Student: What is the target, and what are we starting from?

Tutor: The target is a CDGSH-type zinc-finger-domain protein from Christiangramia, or possibly one domain of it. The starting design is a helical minibinder of 92 residues.

Student: The target sequence is: MSKAKLTVLSNGSLKVQGDFEIVDKEGNVYDLGGREQVSLCRCGLSKNKPFCDGAHRNHFEHTAEAFDLPPKK

The starting binder is: GPPVTFENAKRIAKRGLDLLDRVKKSGKMSKKFKEKFEEMEDDFDIAKDTAEMYEEKVKKGKGKIPKETIRNNMEYALKYIKELEKRFGLSN

The predicted pose of the binder on its target:
Amino acid sequence: MSKAKLTVLSNGSLKVQGDFEIVDKEGNVYDLGGREQVSLCRCGLSKNKPFCDGAHRNHFEHTAEAFDLPPKK
Amino acid sequence: GPPVTFENAKRIAKRGLDLLDRVKKSGKMSKKFKEKFEEMEDDFDIAKDTAEMYEEKVKKGKGKIPKETIRNNMEYALKYIKELEKRFGLSN
């Protein structure tokens, strides 16, 4: 099984690839139609949340560069 | 531009993905262009997936085609296709 990989795209989506599930707050699984890759909304403007629908264009600016979180206490 | 339909949105997005694959296989992509390539690829994927997802909703009677969303995706996809064709000397 391939590990799920999440890629944060500058000015864009959170791309999810691999073996994963997406669930709502009650644990119901979103049917992904057999997709092994989806792009999730980061801009908050998608009309098809949690999935990106392209609304980020010209409205969302973010340079995605990895940084470390502080150690868990 | 082309009529705003789910079929046209999917066709245009697939054409864009095919062009990106041709650019990758050509060996002409600079390291500087790589970030833009990934941005375009995600946008084409989103355009295709969005059309597929809304088409399913419309088939199930859960709304109408969201023309502004689909138009926006088609317009950006066509813009990127023209940019790719010009930059890399590719034909339709």

Where do they meet?

Tutor: The binder's second and third helices lie against target strand residues, including L9, S13, Q37 and S39, and loop residues, including R35 and much of the stretch from K47 to N58. All structures and binding changes here are computed, not measured. Each trial makes a replacement in the best binder so far, which we call the template.

Student: The first trial is N to A at position 73, in helix 3. The asparagine hydrogen-bonds to the target's R57 and the backbone of its D53. How does this alter the interaction?

Tutor: The predicted interaction is diminished. Alanine only grazes R57, and although the binder's D43 now rests against that arginine, losing the amide's hydrogen bonds probably costs more.

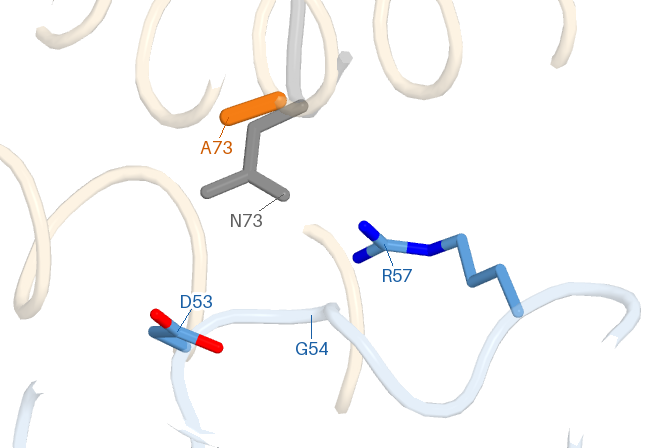
N to A at position 73 near target D53, G54 and R57, with the old side chain gray, the new one orange and target residues blue. These views use one predicted model apiece and draw its polar contacts as dashes; the description keeps to bonds found in a majority of the models.

Student: In helix 2, D49 lies against the target's R35 and forms a salt bridge with it. What is your verdict on D to N at position 49?

Tutor: Neutral; predicted binding is flat. Asparagine keeps the packing and hydrogen-bonds to R35, so a neutral group of similar size seems to suffice.

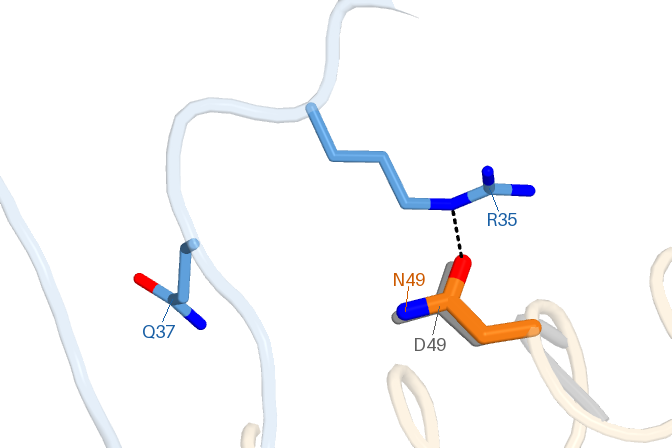
D to N at position 49, with target R35 and Q37.

Student: D42, also in helix 2, touches the target's L9 and hydrogen-bonds to S13 and S39. Where does D to E at position 42 stand against the template?

Tutor: Level with it in the model. Glutamate keeps those contacts, and the binder's Y54 gains a hydrogen bond to target D53. The serines apparently accommodate a longer acid.

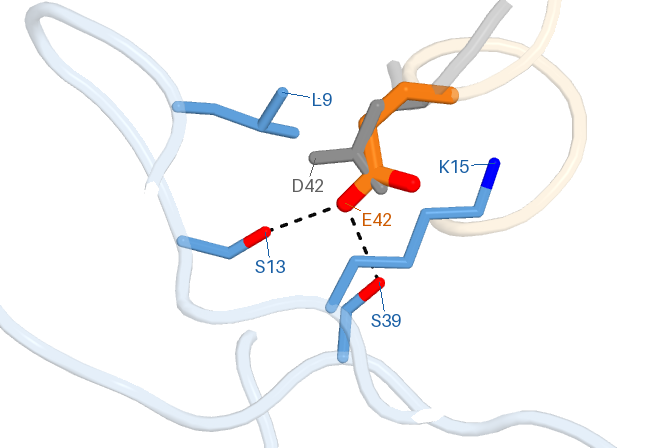
D to E at position 42, with target L9, S13, K15 and S39.

Student: N72 in helix 3 hydrogen-bonds to the backbone of the target's G54. I claim N to D at position 72 makes a better binder. Do you agree?

Tutor: I disagree; it is predicted to be about equal. Aspartate loses that bond and only brushes R57, suggesting that the bond contributes little.

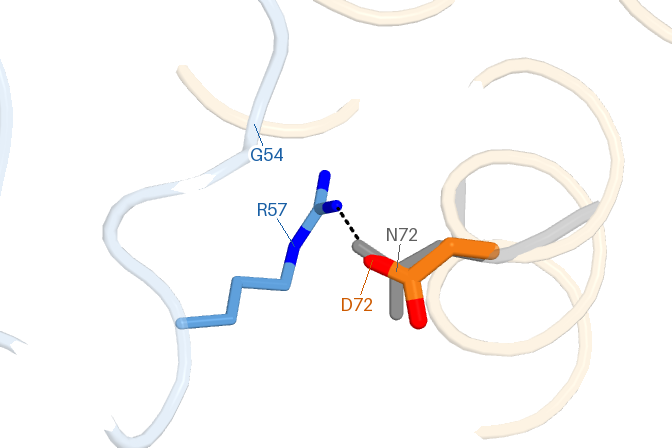
N to D at position 72, with target G54 and R57.

Student: E35 in the binder's helix 2 just grazes the target's S10. Does E to D at position 35 bring stronger binding?

Tutor: No, computed binding matches the template. The shorter acid has no lasting contact with the target, but there was probably little to lose.

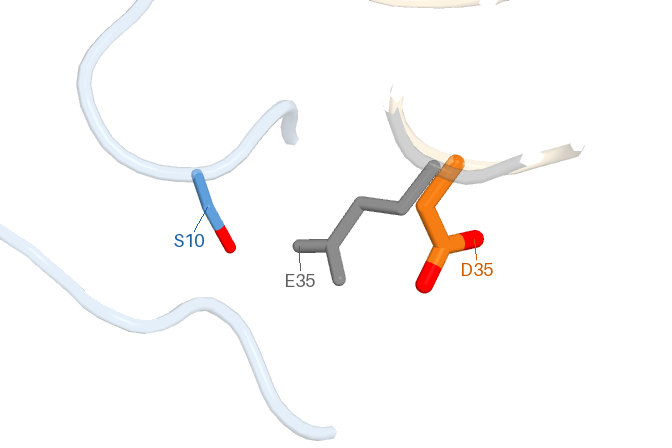
E to D at position 35, with target S10.

Student: Y54 in helix 2 hydrogen-bonds to the backbone of the target's K47 and rests on N48. What does Y to W at position 54 do?

Tutor: It enhances predicted binding, and W54 joins the template. Tryptophan loses the hydrogen bond and touches K47 and N48 only lightly, so the contacts don't explain the gain.

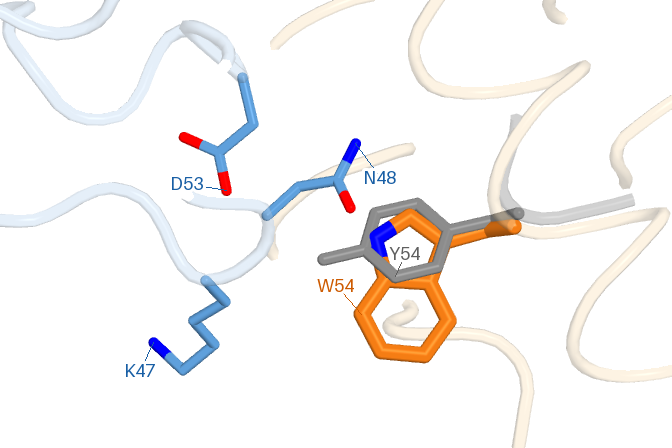
Y to W at position 54, with target K47, N48 and D53.

Student: Back to D42, with its contacts to target L9, S13 and S39. How does D to Q at position 42 alter the interaction?

Tutor: The modelled interaction is diminished. Glutamine still touches L9 and bonds to S13, including its backbone, but loses S39. Since the similarly sized glutamate was tolerated, the serines likely prefer a carboxylate, a stronger hydrogen-bond acceptor than an amide.

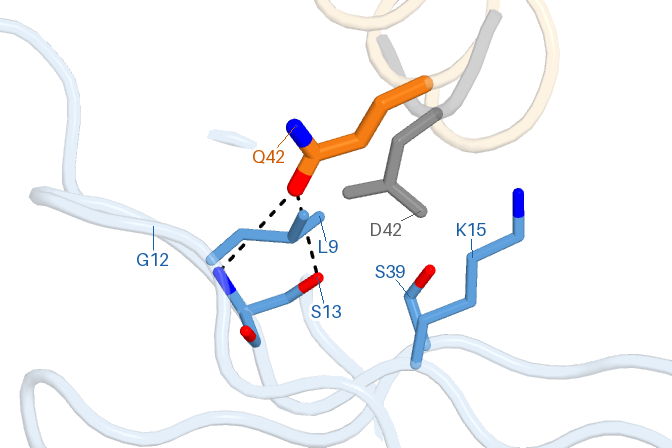
D to Q at position 42, with target L9, G12, S13, K15 and S39.

Student: T50 in helix 2 sits against the target's D53. What verdict would you give T to R at position 50?

Tutor: Very unfavourable; predicted binding falls sharply. Arginine stays against D53 and bonds to the C52 backbone. The binder's E35 gains a bond to S10, and D43 gains contacts with H56 and R57, but its M53 loses target F51 and its K57 loses N48. The long side chain may not fit without shifting the helix.

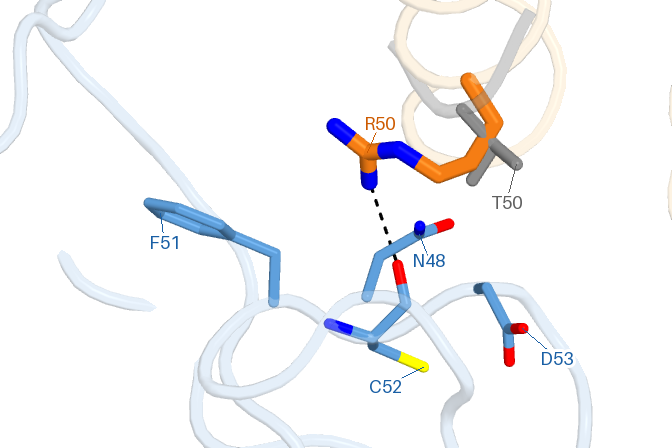
T to R at position 50, with target N48, F51, C52 and D53.

Student: In the current template, E41 of helix 2 forms a salt bridge with the target's K15. Where does E to S at position 41 stand?

Tutor: Level with the template, by prediction. Serine makes no steady contact. The bridge may be worth little because water competes well for exposed charges.

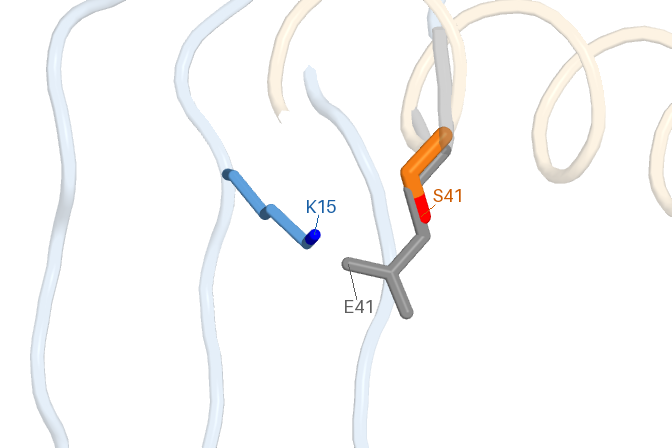
E to S at position 41, with target K15.

Student: Take D49 again, packed and charge-paired with target R35. I claim D to E at position 49 makes a better binder. Do you agree?

Tutor: I disagree; it is expected to bind worse. Both the packing and the salt bridge remain, so the contacts don't show why. With asparagine tolerated and glutamate not, length may matter more here than charge.

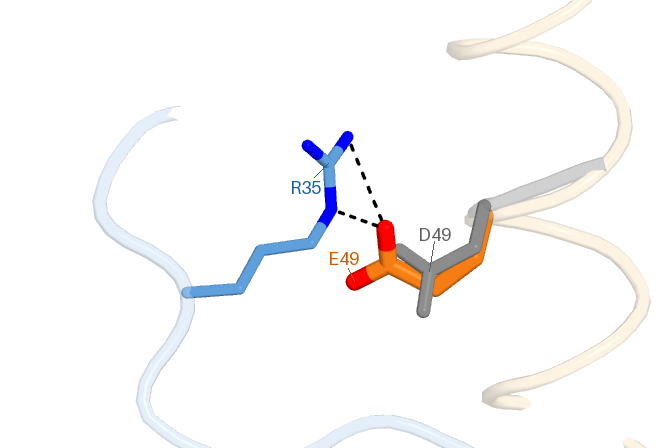
D to E at position 49, with target R35.

Student: D43 in helix 2 makes a salt bridge with the target's R57. Does D to E at position 43 strengthen binding?

Tutor: No, predicted binding matches the template. Glutamate keeps the bridge and adds a hydrogen bond to H56, a gain perhaps offset by the cost of ordering a more flexible side chain.

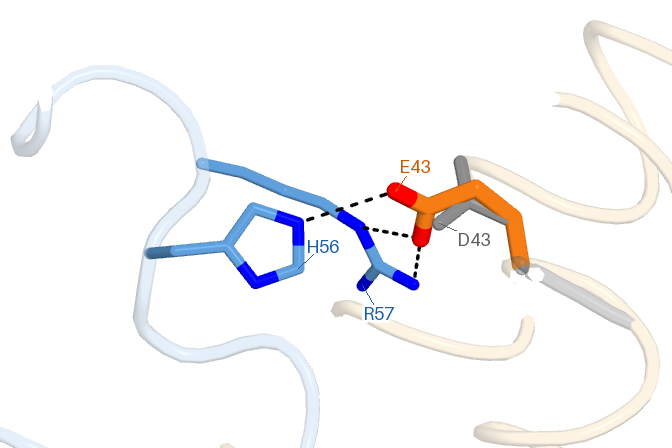
D to E at position 43, with target H56 and R57.

Student: I46 in helix 2 nestles against the target's S39, C52 and D53. What does I to A at position 46 do?

Tutor: It impairs computed binding. Alanine scarcely reaches C52, and the binder's D43 gains contacts with H56 and R57 without making up the loss. The methyl group probably leaves empty space that isoleucine filled.

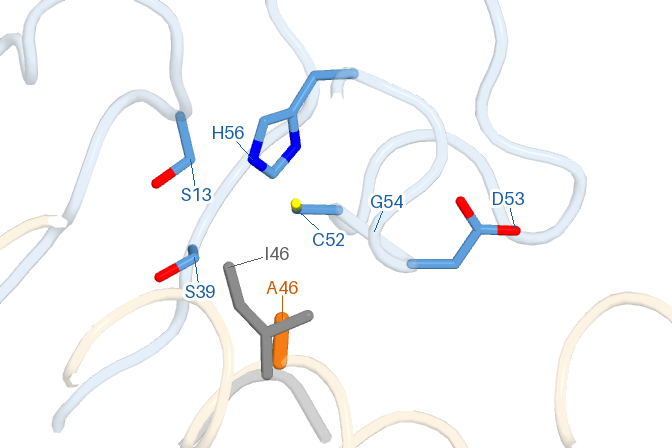
I to A at position 46, with target S13, S39, C52, D53, G54 and H56.

Student: K14 in helix 1 has no steady contact with the target. How does K to D at position 14 alter the interaction?

Tutor: The predicted interaction is unaltered. Aspartate makes no contact either, so this charge reversal is presumably too distant to matter.

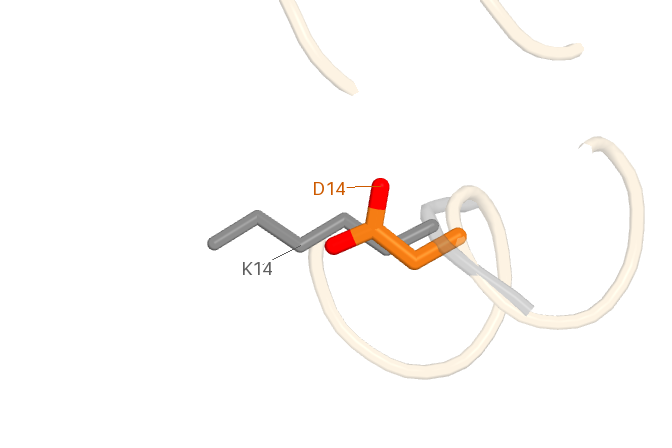
K to D at position 14, with no target residue close enough to draw.

Student: Return to T50, resting on target D53. What is your verdict on T to A at position 50?

Tutor: Strongly unfavourable; modelled binding drops steeply. Alanine still touches D53, so the contacts alone don't account for it. Since arginine also fared badly, the spot may need threonine's compact, branched shape or its hydroxyl.

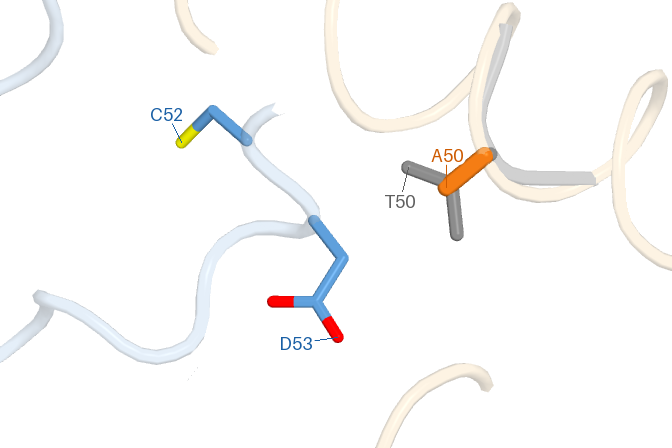
T to A at position 50, with target C52 and D53.

Student: E85 in helix 3 makes no lasting target contact. Where does E to K at position 85 stand against the template?

Tutor: Level with it in the prediction. Lysine also stays clear of the target, which likely explains why either charge serves.

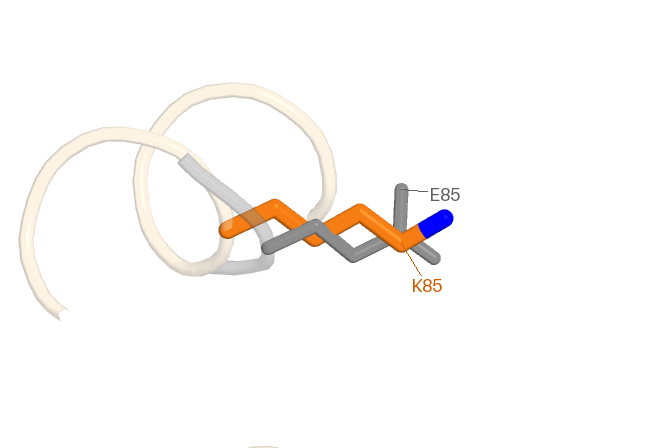
E to K at position 85, with no target residue close enough to draw.

Student: Y80 in helix 3 has no steady target contact either. I claim Y to D at position 80 makes a better binder. Do you agree?

Tutor: I agree; it is predicted to bind better, and D80 joins W54 in the template. Aspartate forms a salt bridge with target R57. The binder's E35 and D43 also gain hydrogen bonds to S10 and H56, and Y76 settles against N58, while N73 loses its bond to R57. Giving that arginine another acidic partner is the likely benefit.

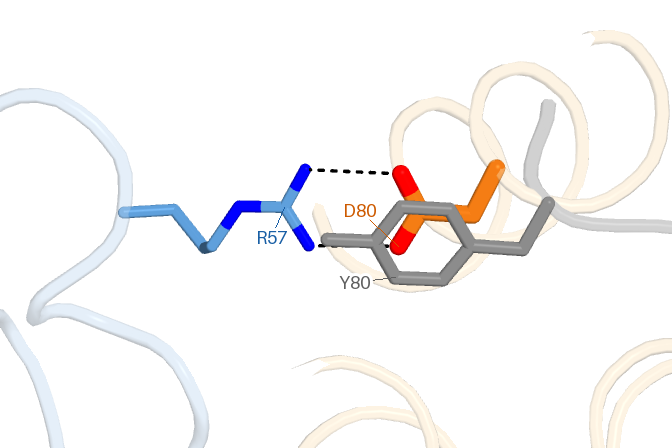
Y to D at position 80, with target R57.

Student: Consider I46 again, against target S39, C52 and D53. Does I to Y at position 46 bring stronger binding?

Tutor: No, predicted binding weakens greatly. Tyrosine lies against C52, D53, G54 and H56 and hydrogen-bonds to R57, but leaves S39. The contacts just gained by the binder's E35, D43 and Y76 disappear. The ring is probably too bulky for a space that alanine underfills.

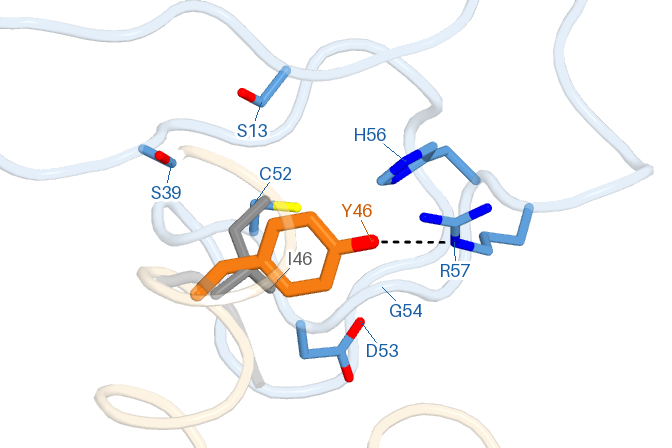
I to Y at position 46, with target S13, S39, C52, D53, G54, H56 and R57.

Student: The binder's M53, in helix 2, leans on the target's F51. What does M to L at position 53 do?

Tutor: It impairs modelled binding. Leucine touches N48 instead of F51. Methionine's longer, unbranched chain is probably better at reaching the aromatic ring.

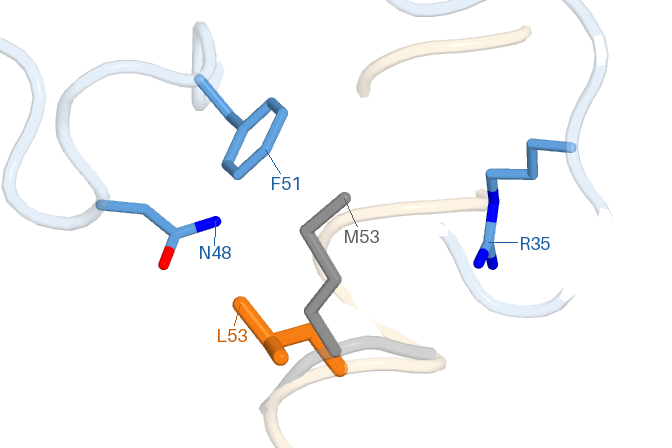
M to L at position 53, with target R35, N48 and F51.

Student: Which design is best overall?

Tutor: The one carrying Y to W at position 54 and Y to D at position 80. It is predicted to bind far better than the starting design, and the model is confident about its interface.

Its sequence is: GPPVTFENAKRIAKRGLDLLDRVKKSGKMSKKFKEKFEEMEDDFDIAKDTAEMWEEKVKKGKGKIPKETIRNNMEYALKDIKELEKRFGLSN

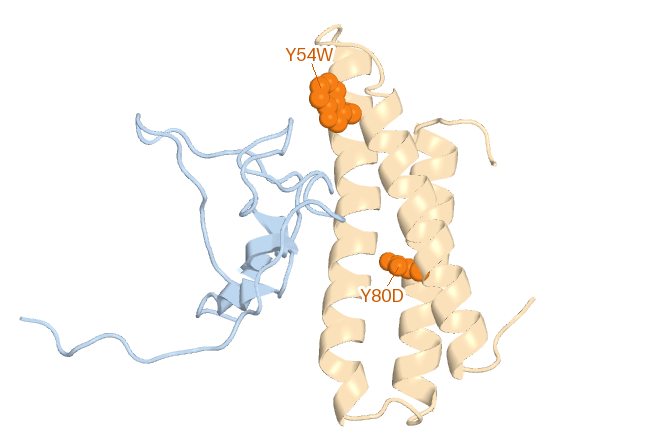
The final complex, with the target pale blue, the binder pale orange and the side chains that differ from the start as orange spheres.

Student: So what does this target want from a binder?

Tutor: The predictions favor a close fit between helix 2 and the target's F51 to D53 loop segment. That means isoleucine at binder position 46, threonine at 50 and methionine at 53. Tryptophan is preferred to tyrosine at 54, for reasons that remain unclear.

Around that core, they favor an acid at 42 for target S13 and S39, a short aspartate or asparagine at 49 for R35, and asparagine at 73 for the D53 backbone. Target R57 is well served by an acid at 43 together with aspartate at 80. The replacements tried at binder positions 14, 35, 41, 72 and 85 make little predicted difference.

The predictions argue against much smaller or much bulkier side chains at 46 and 50, leucine at 53, glutamine at 42, glutamate at 49 and alanine at 73. Above all, avoid trading the fit at 46 and 50 for extra contacts.